The target is a SEA domain-containing protein from the Patescibacteria group.

Target sequence: MNMTKLLKQGDFFKSSDLSLAVTISLWFPLDLIDKTNPKRAEFIFKREQGLDELVESYWSGKLRIEPKQFTSQMRIIKSRLYEN

Starting binder sequence: EEEEDDDMTQNEIWEKFFKLFDKVMDAYFSGDKKKAKAVIDEAMKELEKLAEKAPDGFAEFFFQLLLQMKAEVS

Structure prediction before any mutation:
């Protein structure tokens, strides 16, 4: 279901999954955090070559991330999430 | 309040999550391996509770990360 909607040939990939968003942002810049719904922020990335494959690797459990990189990036995303 | 309550926002879940990881990060980078192990063990228990209330999938990578960090301080 979500896989098909994620492939809706738009220019953007969107997800409200925090760990996925931090993961993607290690390789692709986070374009925008959509806070229109305060109960469910969405992380928005421009679709670029390799993004869909990264997301697939994340969901299949095959993706390895260096812990220091992940935690550092998480602090950056947290800062973006609460910026005014 | 209750986990079925619509007032539990994504921001509230994430805030608890960020506090959890800030605590772990402080302990992990402190250089005190015994403290880091204890904080990470406590954090894994708290993460299980948060994972029950959170959107699907977000906690699983955090579990793997905590396990890796615990192994490094062991």

Every structure and outcome described here reflects a computational prediction of the interface, and none comes from a laboratory measurement.

## Mutant 1: Met25Ile/Leu65Phe

In the starting binder, Met25 rests against target Thr71, and Leu65 against target Pro67 and Phe70. With both replaced, predicted binding is essentially unchanged. Ile25 keeps its contact and Phe65 adds target Glu66, while binder Asn11 loses a hydrogen bond. Both sites appear to tolerate another hydrophobic shape. The starting binder remains the working design.

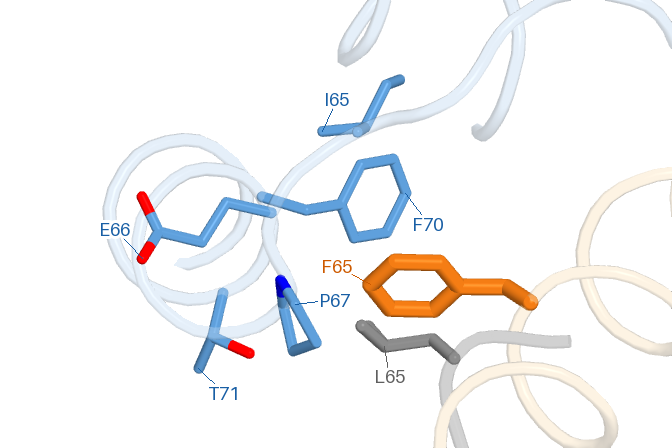
Leu65Phe beside target Glu66, Pro67 and Phe70, with the old side chain gray, the new one orange and target residues blue. Only one of the repeated predictions is pictured each time, with dashes for its possible hydrogen bonds; a bond that most other predictions lack is treated as absent in the text.

## Mutant 2: Trp14Leu/Phe21Met

Two aromatic residues in the binder's first helix are replaced: Trp14, which lies against target Leu18, Ala41, Phe43 and Leu81, and Phe21, which meets target Met74. Predicted binding is weaker, and the mutant is dropped. It cannot be placed reliably on the target. Lost hydrophobic surface is a plausible cause, though either substitution could be responsible.

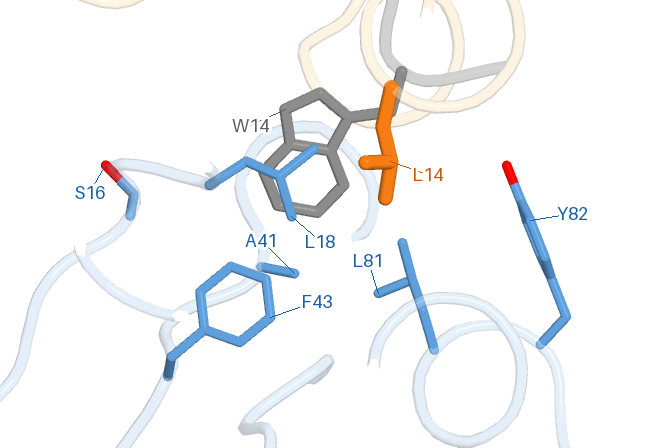
Trp14Leu near target Leu18, Phe43 and Leu81, with the mutant laid onto the earlier design's pose.

## Mutant 3: Leu65Ile

Binder Leu65, in the third helix, touches target Pro67 and Phe70. Exchanging it for its isomer is predicted to boost binding, and this mutant becomes the working design. Ile65 has the same partners, and binder Gly57 even loses a backbone hydrogen bond, so the contacts do not explain the gain. Branching nearer the backbone may simply fit these rings better.

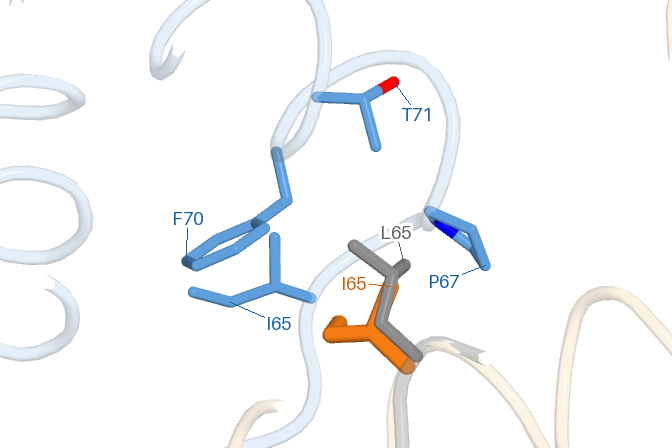
Leu65Ile beside target Pro67 and Phe70.

## Mutant 4: Trp14Glu/Glu72Ile

Binder Trp14 covers the hydrophobic patch around target Leu18 and Phe43, while binder Glu72 sits near the like charge of target Glu66. The modelled interface deteriorates sharply, and the pair is discarded. No dependable pose emerges. Burying a carboxylate among nonpolar side chains is costly, and probably outweighs any relief of repulsion at position 72.

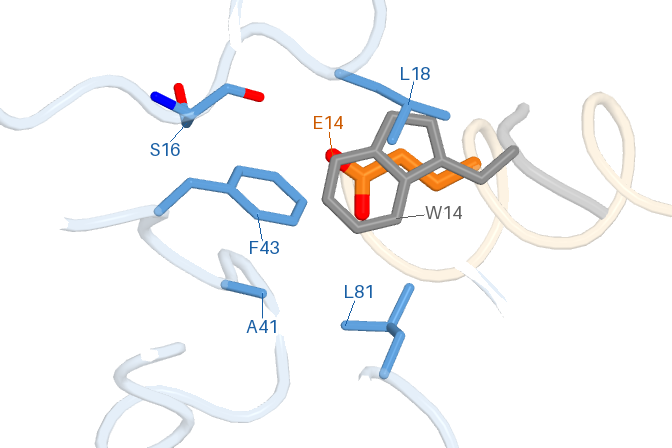
Trp14Glu with target Leu18, Ala41, Phe43 and Leu81.

## Mutant 5: Glu3Trp/Tyr28Phe

Binder Glu3 has no lasting contact with the target, and binder Tyr28 leans on target Lys68. Predicted binding stays about level, so the working design stands. Neither new residue engages the target consistently, which suggests that the tyrosine's contact is dispensable.

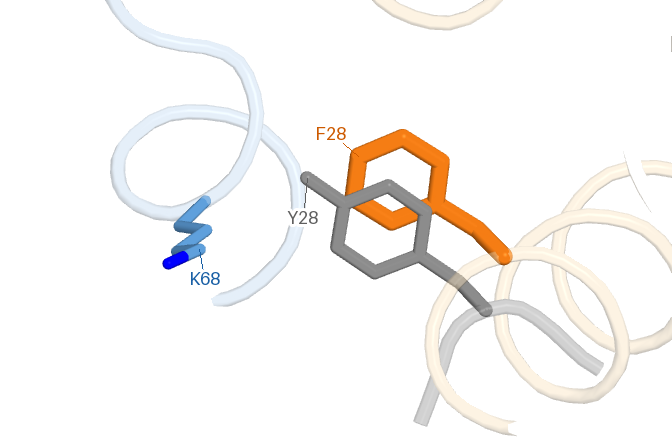
Tyr28Phe near target Lys68.

## Mutant 6: Glu72Ala

This substitution removes the binder's negative charge near target Glu66. It is expected neither to help nor to hurt, and is not kept. Ala72 makes no persistent contact. The repulsion seems to cost little, perhaps because water screens it, and this points toward Trp14Glu as the main problem in mutant 4.

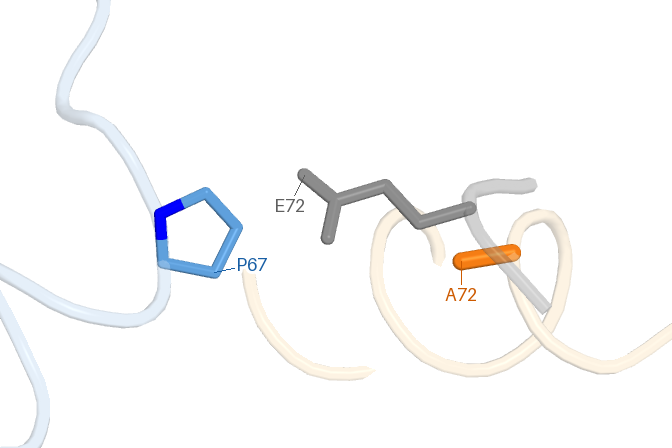
Glu72Ala near target Pro67.

## Mutant 7: Glu4Gln/Phe61Tyr/Phe62Trp

Binder Glu4 has no regular partner. Binder Phe61 touches target Tyr58, Ile65 and Phe70, and binder Phe62 touches target Leu18, Ser19, Phe70 and Met74. The combination is predicted to diminish binding and is set aside. Its pose is uncertain. An added hydroxyl and a larger ring may crowd this region, but their effects cannot be separated.

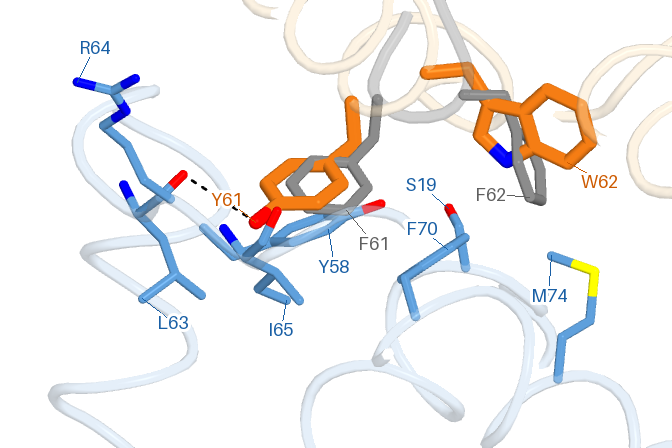
Phe61Tyr and Phe62Trp among target Ser19, Tyr58, Ile65, Phe70 and Met74.

## Mutant 8: Glu4Trp/Phe29Trp

Binder Glu4 makes no stable contact, whereas binder Phe29 lies against target Lys68. The modelled interface is comparable with two tryptophans, and neither is retained. Trp29 meets the same lysine and Trp4 finds no partner, so the extra bulk apparently has nothing further to cover.

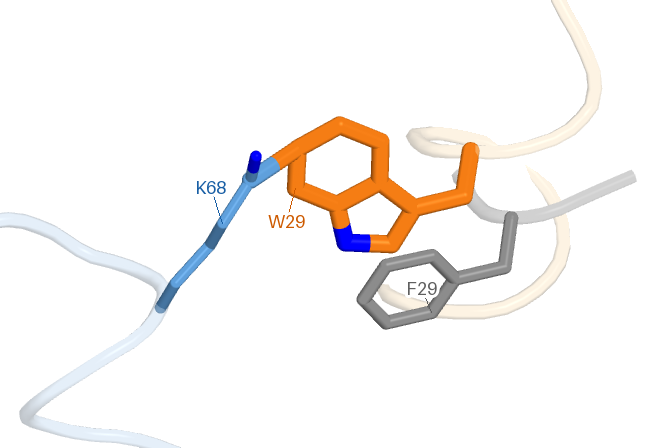
Phe29Trp beside target Lys68.

## Mutant 9: Asp56Glu/Phe58Asn

In the loop before the binder's third helix, Asp56 has no consistent partner and Phe58 only grazes target Asp17, Leu18 and Ser19. Predicted binding is stronger, and both substitutions enter the working design. Glu56 forms a salt bridge with target Arg40, while Asn58 holds no steady contact. The longer reach of glutamate is an attractive explanation, although it is not tested alone.

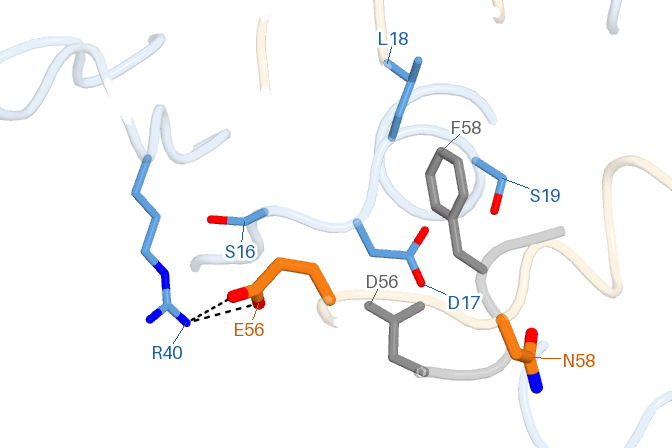
Phe58Asn and Asp56Glu near target Asp17, Leu18, Ser19 and Arg40.

## Mutant 10: Glu15Gln/Gln64Glu

Binder Glu15 brushes target Tyr82, and binder Gln64 brushes target Leu63. Swapping acid and amide makes no real difference to predicted binding, and the working design is unchanged. Gln15 settles against the tyrosine, while Glu64 loses touch with the target. Charge seems to matter little at these marginal contacts.

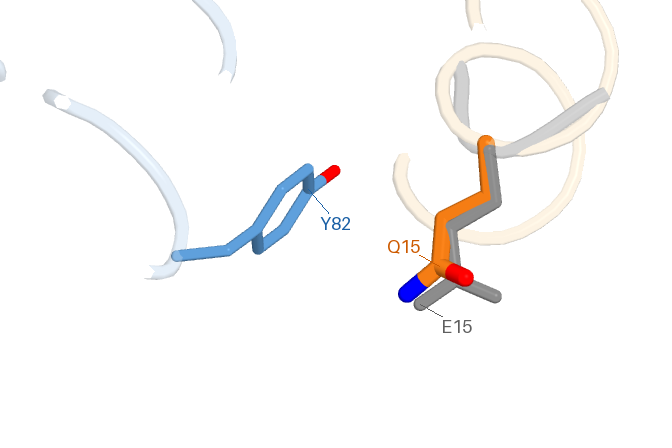
Glu15Gln beside target Tyr82.

## Mutant 11: Asn11Val/Phe61Met

Binder Asn11 makes glancing contact with target Tyr82, and binder Phe61 sits against target Tyr58, Ile65 and Phe70. The modelled interface improves, and both substitutions are carried forward. Val11 lies against target Pro38, with a hydrogen bond between their backbones. Met61 keeps the ring's partners and adds target Ser19, while binder Trp14 gains a hydrogen bond to the backbone of target Ser16. Flexible methionine may fit its site more closely, but valine could also contribute.

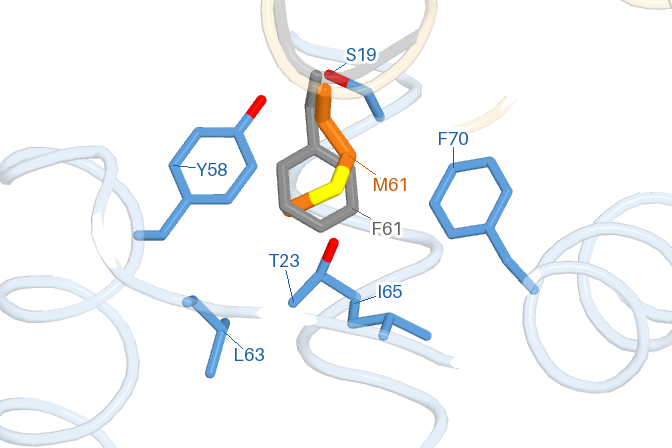
Phe61Met among target Ser19, Tyr58, Ile65 and Phe70.

## Mutant 12: Trp14Leu/Asn58Phe

Binder Trp14 now spans target Ser16, Leu18, Ile33, Ala41, Glu42, Phe43 and Leu81, while binder Asn58 skims target Asp17, Ser19 and Tyr58. Predicted binding is much weaker, and the mutant is rejected. It has no well-defined pose. Earlier designs accommodate Phe58, so suspicion falls on leucine, which can neither cover the indole's area nor donate a side-chain hydrogen bond.

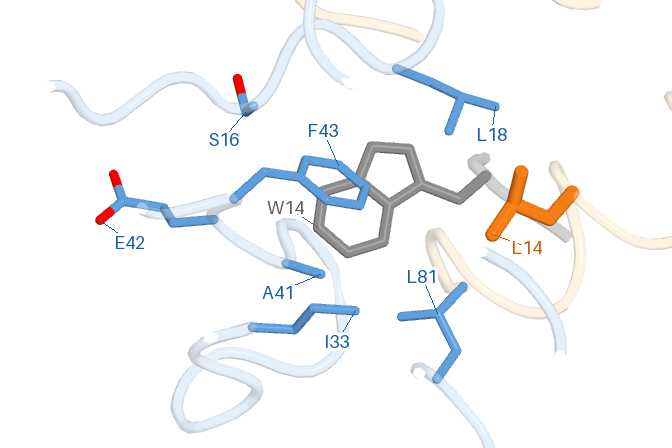
Trp14Leu with target Ser16, Leu18, Ile33, Phe43 and Leu81.

## Mutant 13: Ile65Asn

Binder Ile65 nestles against the target's own Ile65, Pro67 and Phe70. An amide here is expected to hurt greatly, so isoleucine stays. Asn65 still reaches the proline and phenylalanine but loses target Ile65, and binder Gln68 loses its hydrogen bond to that residue's backbone. The likely penalty is stripping water from a polar group that finds only nonpolar neighbors, a cost that leucine, isoleucine and phenylalanine all avoid.

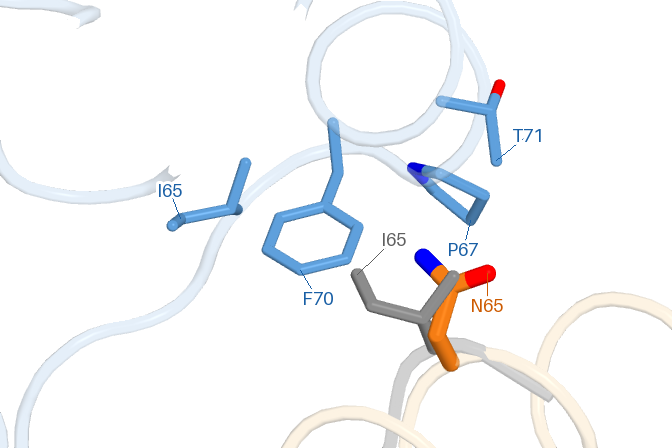
Binder Ile65Asn beside target Ile65, Pro67 and Phe70.

## Mutant 14: Asp7Gln

Asp7, near the binder's N-terminus, lightly touches target Lys39. Predicted binding holds steady, and the substitution is not adopted. Gln7 has no lasting partner, suggesting that this loose pairing of opposite charges contributes little.

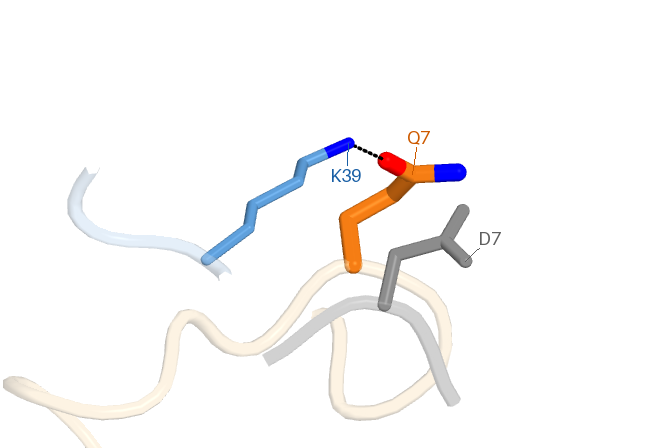
Asp7Gln near target Lys39.

## Mutant 15: Phe18Ala

Binder Phe18 lies against target Leu18, Met74, Ile77 and Lys78. Removing its ring is predicted to diminish binding, and the working design keeps phenylalanine. Ala18 retains target Met74 and Lys78 but no longer reaches Leu18 or Ile77, so it probably leaves a hydrophobic hollow unfilled.

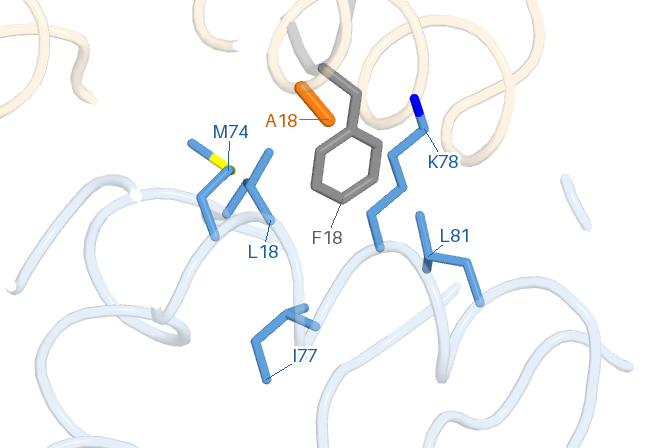
Phe18Ala among target Leu18, Met74, Ile77 and Lys78.

## Mutant 16: Gln10Tyr/Gly57Pro/Asn58Phe

Binder Gln10 touches target Ser16 and Ala41 and shares a backbone hydrogen bond with target Pro38. Binder Gly57 has no regular partner, and binder Asn58 skirts target Asp17, Ser19 and Tyr58. The modelled interface deteriorates, and the mutant is abandoned. Tyr10 trades target Ala41 for Lys39 and Arg40, Pro57 grazes target Asp17, and Phe58 makes backbone hydrogen bonds with target Ser19. Binder Glu15 and Phe18 lose contacts, hinting that the tyrosine displaces the first helix.

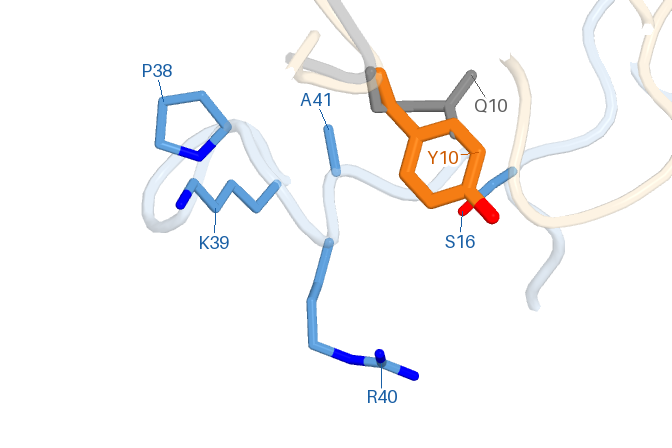
Gln10Tyr near target Ser16, Lys39, Arg40 and Ala41.

## Mutant 17: Trp14Leu/Phe62Val

Binder Trp14 fills the site around target Leu18, Phe43 and Leu81, and binder Phe62 contacts target Leu18, Ser19, Phe70 and Met74. Predicted binding is far weaker with both made smaller, and neither substitution is kept. Leu14 shifts toward target Met74, Ile77 and Lys78, and Val62 retains only target Phe70. Binder Asp22 and Asp26 lose salt bridges to target Arg75. The binder appears to slide when deprived of these large rings.

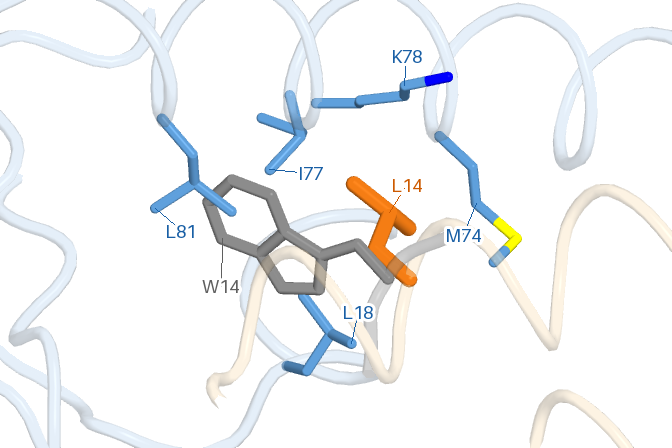
Trp14Leu near target Leu18, Met74, Ile77, Lys78 and Leu81, with the old binder laid onto the new pose.

## Mutant 18: Val11Ser/Gly57Pro/Asn58Phe

Binder Val11 rests on target Pro38, binder Gly57 has no steady contact, and binder Asn58 just reaches target Asp17, Ser19 and Tyr58. Together the substitutions are expected to help, and all three join the working design. Ser11 lets go of the target, Pro57 brushes target Asp17 and Trp59, and the Phe58 backbone hydrogen-bonds to target Ser19. Binder Gln10 regains a hydrogen bond to the backbone of target Ala41.

Proline may stiffen the loop in a useful shape. Mutant 16 has the same loop, however, so the difference between the two lies at binder positions 10 and 11.

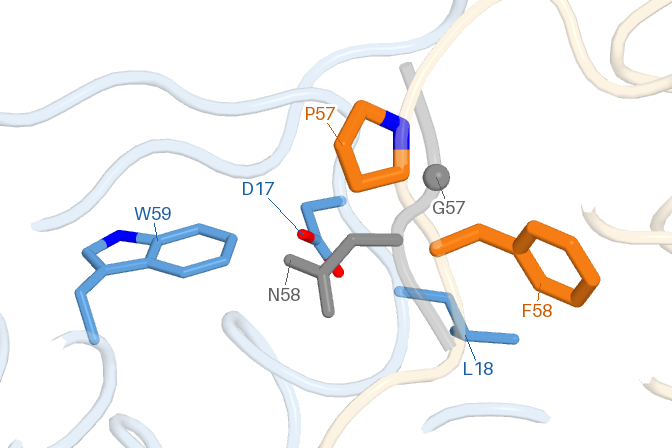
Asn58Phe and Gly57Pro near target Asp17, Leu18 and Trp59, with the old binder laid onto the new pose.

## Mutant 19: Gln10Tyr/Phe29Glu

Binder Gln10 touches target Arg40 and Ala41 and hydrogen-bonds to the latter's backbone, while binder Phe29 leans on target Lys68. The modelled interface deteriorates severely, and the working design stands. Tyr10 touches target Ser16 and Arg40 but loses Ala41, and binder Glu56 loses a hydrogen bond to target Ser16. Glu29 gains a salt bridge with target Arg75, evidently too little to compensate. As in mutant 16, tyrosine may be too bulky, though loss of the Phe29 ring could also matter.

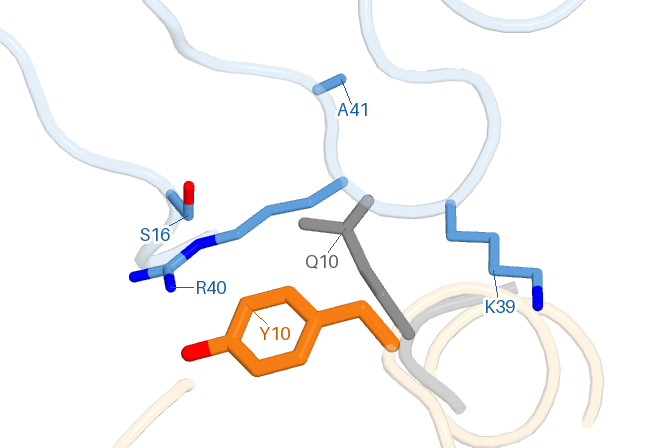
Gln10Tyr beside target Ser16, Arg40 and Ala41.

## The resulting design

Mutant 18 is the best design overall, with a confidently modelled interface and much stronger predicted binding than the start. It carries Asn11Ser/Asp56Glu/Gly57Pro/Phe61Met/Leu65Ile, and position 58 has returned to phenylalanine.

Final binder sequence: EEEEDDDMTQSEIWEKFFKLFDKVMDAYFSGDKKKAKAVIDEAMKELEKLAEKAPEPFAEMFFQILLQMKAEVS

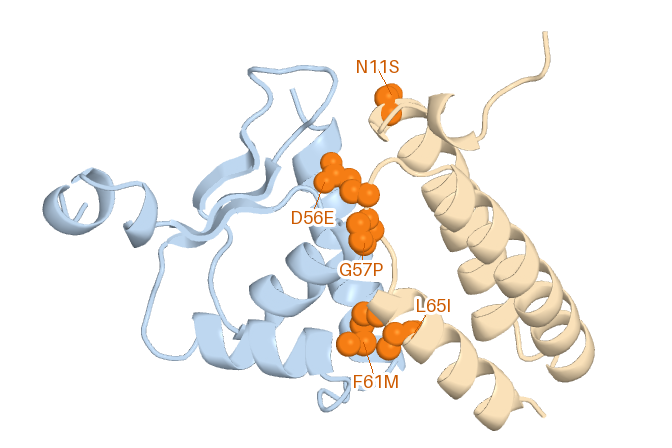
The whole final complex, with the target pale blue, the binder pale orange and side chains that differ from the start as orange spheres.

## What this target wants

The predictions favor large aromatic residues on the binder's first helix: Trp14 against target Leu18, Phe43 and Leu81, and Phe18 against target Leu18 and Met74. On the third helix they favor isoleucine at 65, against target Ile65, Pro67 and Phe70, with Met61 and Phe62 alongside. The evidence is most direct at binder positions 18 and 65, each changed alone.

Around this core, the favored binder has Gln10 bonded to the backbone of target Ala41, Glu56 paired with target Arg40, and a loop containing Pro57 and Phe58 whose backbone meets target Ser19. These preferences come from combined substitutions and are less certain.

The predictions argue against shrinking binder Phe18 or making position 65 polar. Every mutant that replaces Trp14 or Phe62, or places tyrosine at 10, also has weaker predicted binding. Adding bulk at the binder's N-terminus or removing charge at positions 7 and 72 brings no predicted gain.